Biochemist: The target is the bacterial signal transduction protein TRAP: MYIVTNRIKMKKGFAEKFAPMFTKGGALQEMKGFIKVETWNIQDIEDNDELHVNMWWETLEDFEVWKNSDAFKQAHNRGDSSKDQGESPMLGSEIVVAKVETTTE

The starting binder is: GELDINVYIFRNPGNPEPDVLLVADEERGAKIVEEKVEVERLSESEPNLWRVKVKAVVEDKNGKRYPVEETLTVDVPPFGMKTVRVRVPKQ

Structure prediction before any mutation:
């Protein structure tokens, strides 16, 4: 079992605003090997917010199938540098992959 | 005065439609007190092209309320995000 975490740094105040968007139901829940998704609002950070989007997968291969469908790669603002474009609240992101070695209940 | 809102439009692959988040300028004491968002696909042949209709009421720090209504056309590919600043006219 694997946990794939997207660690998203955001402007202060934005983690709680964005969190519901990552746990809406949809086609991800129907993917082979998908177990659950959960968002963590990281506490005790002074200068920004940090939201962790955690996905549990049965196998890493199942995650890679989802990742390599067209769907995961972001085409940032392609062809739309129009006026009145707002400033993004996203400061950066990092993906961390972990294998669950042991669990206690 | 400037009671602009930011409209964040996400395209999550698990959702049939873009998700939309409206955020007021909280540093200037503004907040959104009412909102209604409608999305529609403009054409089956352009699957990333969406119309986003935004209706909101923005309240300033003094409690005065300003209606906002805007229609946006956005190209949001899967996993994409678009940010649009919607300006509230001074009255």
């Amino acid at each position: 079992m694997y946990i794939v975490t997207n660690r998203i740094k955001m402007k202060k105040g934005f983690a709680e605003k964005f969190a519901p968007m990552f746990t809406k139901g949809g086609a991800l829940q129907e993917m082979k090997g998908f177990i659950k998704v959960e968002t963590w609002n990281i506490q005790d950070i002074e200068d920004n917010d940090e939201l962790h989007v955690n996905m549990w997968w049965e196998t890493l291969e199942d995650f890679e199938v989802w990742k390599n469908s067209d769907a995961f790669k972001q085409a940032h603002n392609r062809g739309d540098s129009s006026k009145d474009q707002g400033e993004s609240p996203m400061l950066g992101s990092e993906i961390v992959v972990a294998k669950v070695e042991t669990t206690t209940e | 005065g400037e009671l602009d809102i930011n409209v964040y439009i996400f395209r999550n692959p698990g959702n049939p439609e873009p998700d939309v988040l409206l955020v007021a300028d909280e540093e200037r004491g503004a907040k959104i007190v009412e909102e209604k968002v409608e999305v529609e696909r403009l054409s089956e042949s352009e699957p990333n092209l969406w119309r986003v209709k935004v209706k909101a009421v923005v309240e300033d720090k003094n409690g005065k309320r300003y209606p906002v209504e805007e229609t946006l056309t956005v190209d949001v590919p899967p996993f994409g995000m678009k940010t649009v600043r919607v300006r509230v006219p001074k009255q």

Structural biologist: All structures and binding effects here are model predictions, so experiments might show something different.

Biochemist: Binder Y8, on strand 1, rests against target F14, F18 and P89. What does Y8D do?

Structural biologist: It is predicted to diminish binding, and no reliable pose emerges. A small, charged side chain probably suits that hydrophobic patch poorly.

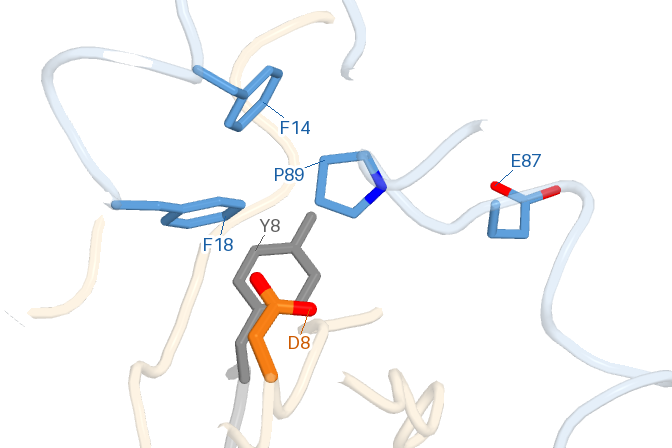
Y8D near target F14, F18, E87 and P89, with the old side chain gray, the new one orange and target residues blue. These views use one predicted model apiece and draw its polar contacts as dashes; the text counts only contacts that most of the models share.

Biochemist: What about L21F, P77S and F79H together? Binder L21 contacts target K17, F18 and M21, while P77 meets target A75 and F79 meets target F72.

Structural biologist: Predicted binding is weaker, so the starting design stays. Without a trustworthy pose, I can't single out any mutation.

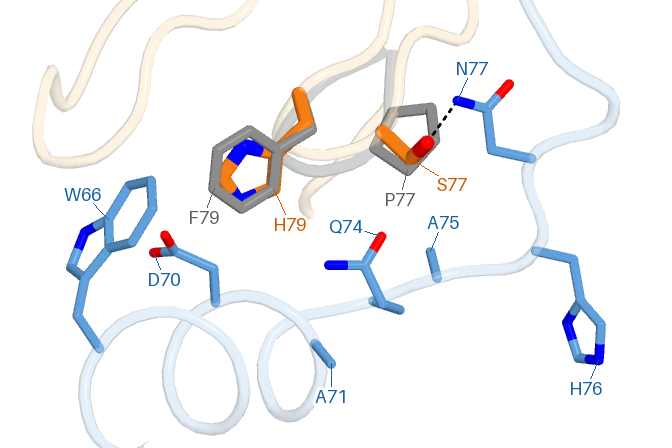
F79H and P77S near target W66, D70, A71 and Q74 through N77.

Biochemist: And P13N with M81L? Binder P13, in a loop, touches target W66; M81, on strand 6, touches target F18, P89 and M90.

Structural biologist: This mutant comes out ahead in the prediction and becomes the running best. N13 hydrogen-bonds to the target's F22 backbone, contacts its L28 and makes a backbone hydrogen bond to its W66. L81 keeps target P89 and M90. The new polar anchoring may help, though neither mutation is isolated.

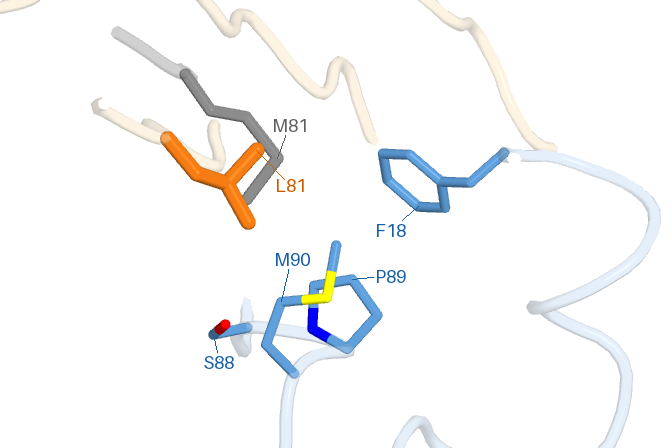
M81L beside target F18, S88, P89 and M90.

Biochemist: Binder F10 lies against target F18 and M21. How does F10L fare?

Structural biologist: It is predicted to boost binding and is carried forward. L10 sits against target M21 and F22, while binder N13 trades its bond to target W66 for bonds to the target backbone at K24 and L28. Perhaps the smaller hydrophobe lets the neighboring loop settle differently.

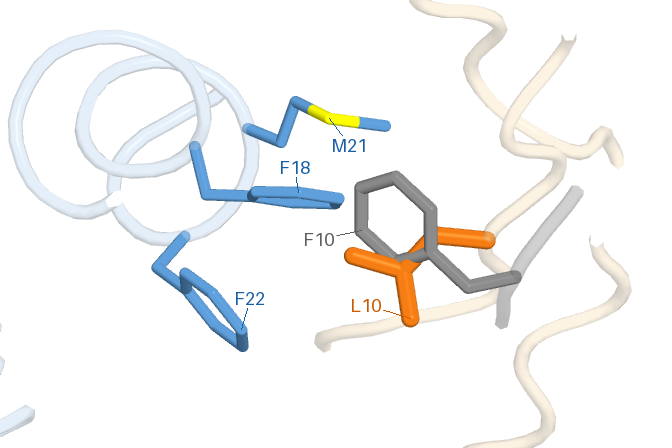
F10L beside target F18, M21 and F22.

Biochemist: In the running best, binder L81 contacts target F18, P89 and M90. What happens with L81A?

Structural biologist: The mutant falls behind in the prediction. A81 only grazes target D80, and binder L10 loses target F22. Alanine seems too short to reach the hydrophobic cluster.

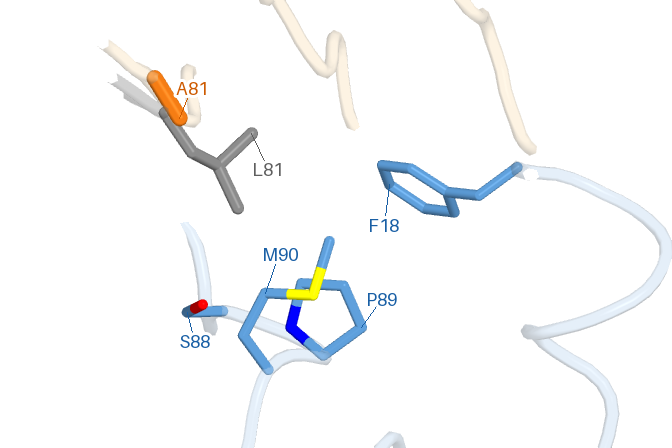
L81A beside target F18, S88, P89 and M90.

Biochemist: And L21N, replacing the strand 2 leucine that meets target K17, F18 and M21?

Structural biologist: That is predicted to be very damaging, and it leaves no dependable pose. The amide is close to leucine in size, but probably pays a price for being buried against nonpolar surface.

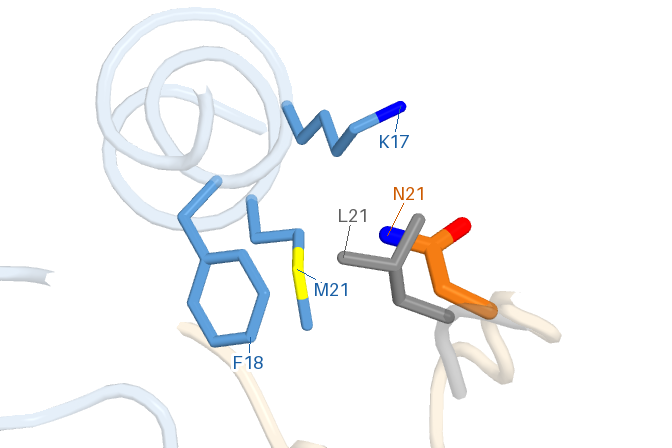
L21N beside target K17, F18 and M21.

Biochemist: Binder E26 forms a salt bridge with target K17. What does E26Y do?

Structural biologist: Predicted binding is weaker. Y26 merely brushes target K12, F14 and K17. Binder P78 gains contact with target A71, but that apparently doesn't repay the lost charge pair.

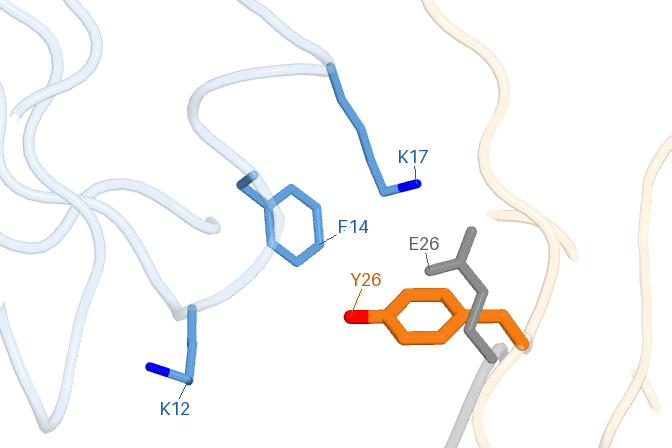
E26Y near target K12, F14 and K17.

Biochemist: Binder T83 lies against target G86 and E87, with a backbone-to-backbone hydrogen bond to G86. What about T83Q?

Structural biologist: It is predicted to be harmful. The pose shifts, and Q83 only skims target E87, S88 and P89. Binder R85 gains a salt bridge with target E87, but binder N13 loses its bond to target K24. Compact, strand-favoring threonine may hold the backbone pairing better.

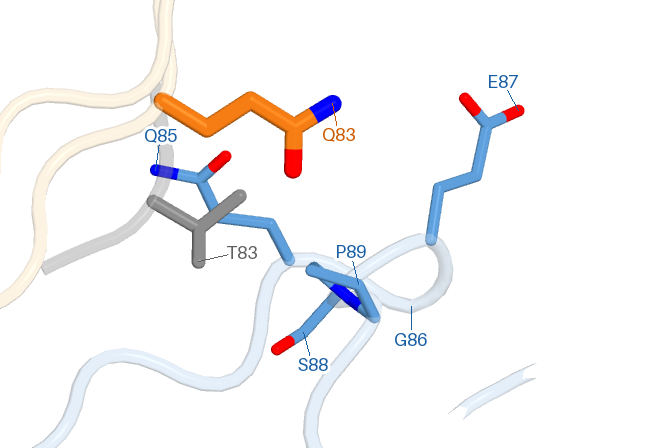
T83Q beside the target loop from Q85 to P89.

Biochemist: Binder N12 now touches target F22. How does N12A compare?

Structural biologist: It is predicted to be advantageous and becomes the running best. A12 nestles against target M21 and F22, and binder L10 picks up target F18. The binder loop loses hydrogen bonds to target K24, A27 and L28, so closer nonpolar packing seems to outweigh them.

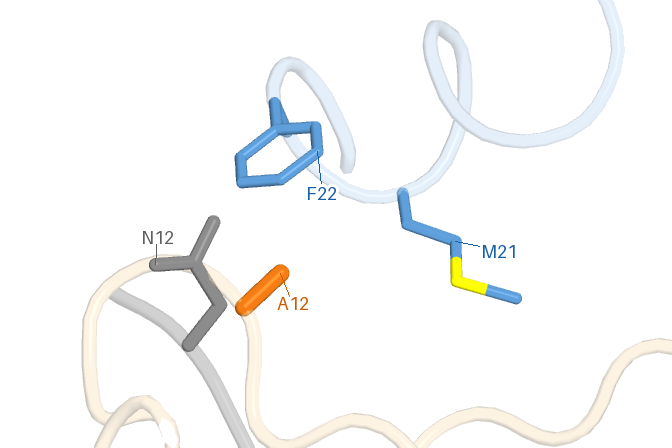
N12A beside target M21 and F22.

Biochemist: What about E2V, P16D and K82R? Binder E2 and P16 have no lasting target contact, and K82 just grazes target D80 and Q85.

Structural biologist: Predicted binding is stronger, and all three are kept. V2 and D16 still make no lasting contact, while R82 lies against target D84. Arginine plausibly suits that acidic neighbor, but the credit can't be divided.

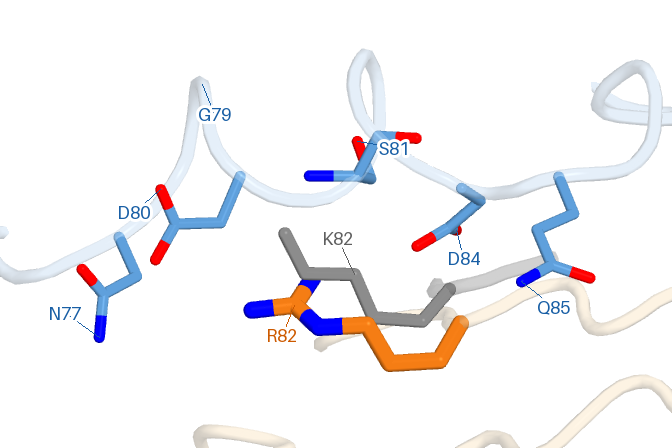
K82R near target N77, G79, D80, S81, D84 and Q85.

Biochemist: Next come L10R, D75S and F79L. Binder L10 contacts target F18, M21 and F22, D75 brushes target N77, and F79 now rests on target W66.

Structural biologist: The mutant comes out far behind in the prediction. R10 keeps target M21 and F22 but loses F18, S75 grazes target R78 and G79, and L79 has no stable contact. Binder L81 also loses target P89. Charge in the hydrophobic patch and the missing aromatic ring could both contribute.

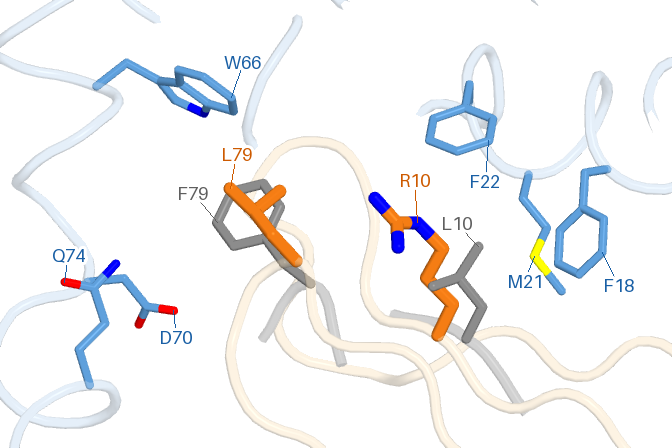
L10R and F79L near target F18, M21, F22, W66, D70 and Q74.

Biochemist: And D75Y with P78D? Binder D75 lightly touches target N77, as P78 does target Q74.

Structural biologist: Together they are predicted to diminish binding sharply. Y75 lies along target H76, N77 and R78, but D78 sits near target D70. Repulsion between those acids may be responsible, though the tyrosine could also be at fault.

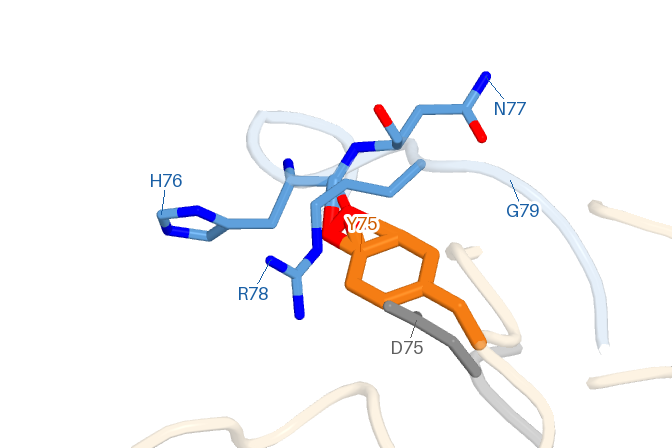
D75Y beside target H76, N77, R78 and G79.

Biochemist: How about N13M with L81W? Binder N13 bonds to the target's F22 backbone and touches its F22 and L28; L81 meets target F18, P89 and M90.

Structural biologist: The pair is predicted to be damaging. M13 reaches target F22, L28, V53, M55 and W66 but gives up the hydrogen bond. W81 contacts target S88, P89 and M90 but misses F18. Either loss might outweigh the added packing.

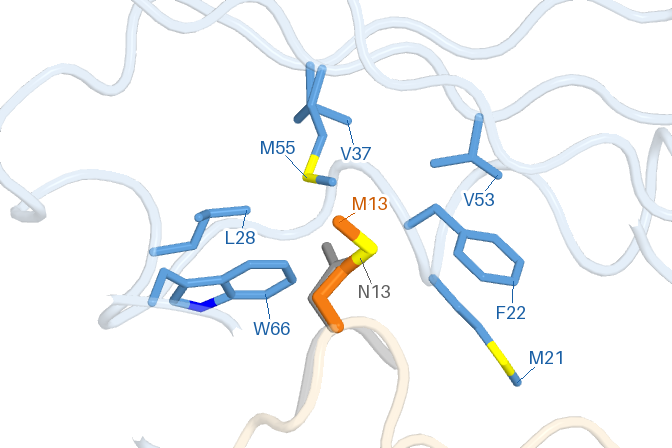
N13M near target M21, F22, L28, V37, V53, M55 and W66.

Biochemist: What of D16P, D19N and R82K? Binder D16 has no lasting contact, D19 touches target M21 and forms a salt bridge with target K24, and R82 meets target D84.

Structural biologist: Predicted binding is weaker. P16 brushes target A27, N19 keeps target M21 without the salt bridge, and K82 only skims target D80. Binder L21 gains target M21, while binder N13 loses packing against target F22. The lost charged contacts may matter, but their effects aren't separated.

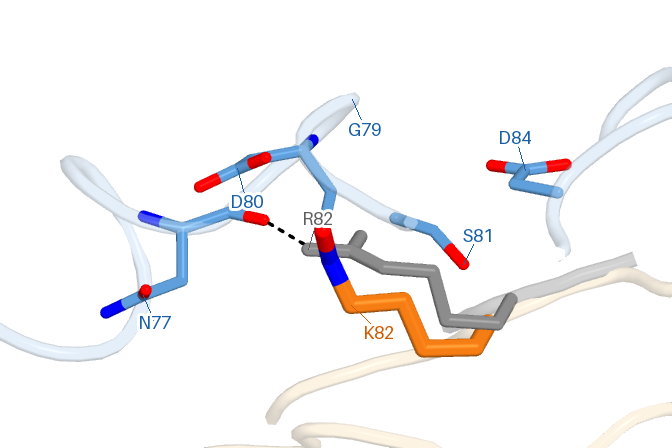
R82K near target N77, G79, D80, S81 and D84.

Biochemist: And E17Y with L81V? Binder E17 grazes target K24, and L81 still contacts target F18, P89 and M90.

Structural biologist: This mutant comes out behind in the prediction. Y17 makes no lasting contact, and V81 only brushes target D84, S88, P89 and M90. Binder T83 gains a bond to the target's E87 backbone, but binder V23 loses target F14. Valine, like alanine, may be too short.

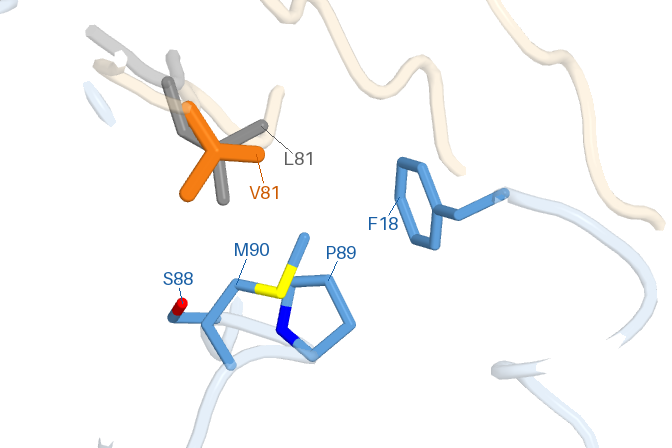
L81V beside target F18, S88, P89 and M90.

Biochemist: What does E17M do to that same glutamate at the edge of target K24?

Structural biologist: It is predicted to be tolerated, with essentially no change, and the running best stays. M17 has no stable target contact, suggesting that this position contributes little.

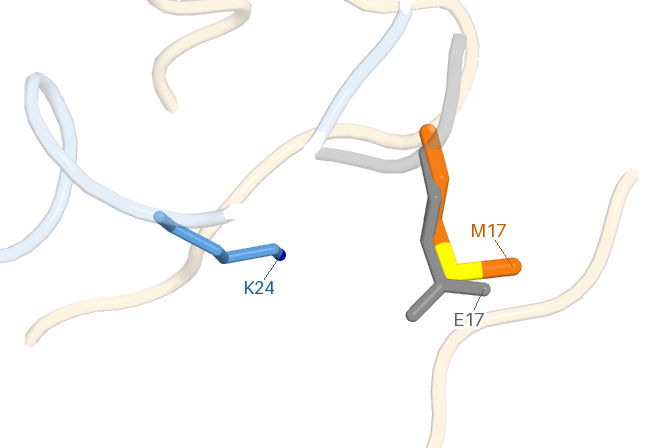
E17M near target K24.

Biochemist: Which design is best overall, and what does this target want?

Structural biologist: The best carries E2V, F10L, N12A, P13N, P16D, M81L and K82R. Its predicted binding is much stronger than the starting design's, and its interface is modelled with confidence.

Its sequence is: GVLDINVYILRANGNDEPDVLLVADEERGAKIVEEKVEVERLSESEPNLWRVKVKAVVEDKNGKRYPVEETLTVDVPPFGLRTVRVRVPKQ

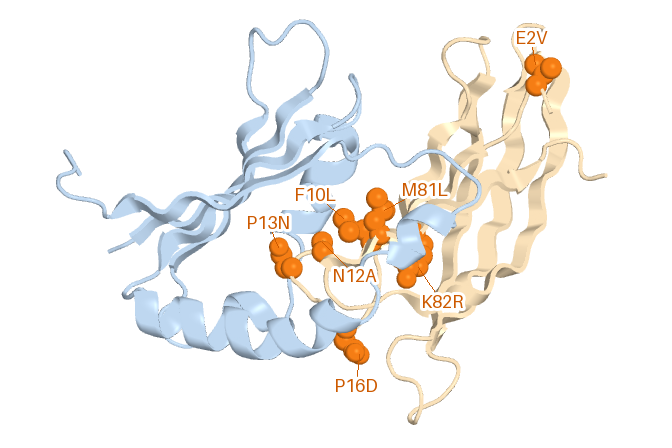
The final complex, with the target pale blue, the binder pale orange and side chains that differ from the start as orange spheres.

Structural biologist: The predictions favor hydrophobic cover for target F14, F18, M21, F22, P89 and M90, supplied by binder Y8, L10, A12, L21, V23 and L81. Size matters: leucine is preferred to phenylalanine at 10 and to alanine at 81, and alanine suits 12.

Around that patch, they favor binder E26 pairing with target K17 and binder T83 lying along the target loop at G86. Support is less direct for binder N13 bonding to the target's F22 backbone, D19 pairing with target K24, F79 resting on target W66 and R82 meeting target D84, since these change only alongside other mutations.

The predictions argue against charged or amide side chains at binder 8 and 21 respectively, shortening residue 81 and, more tentatively, placing arginine at 10 or an acid near target D70.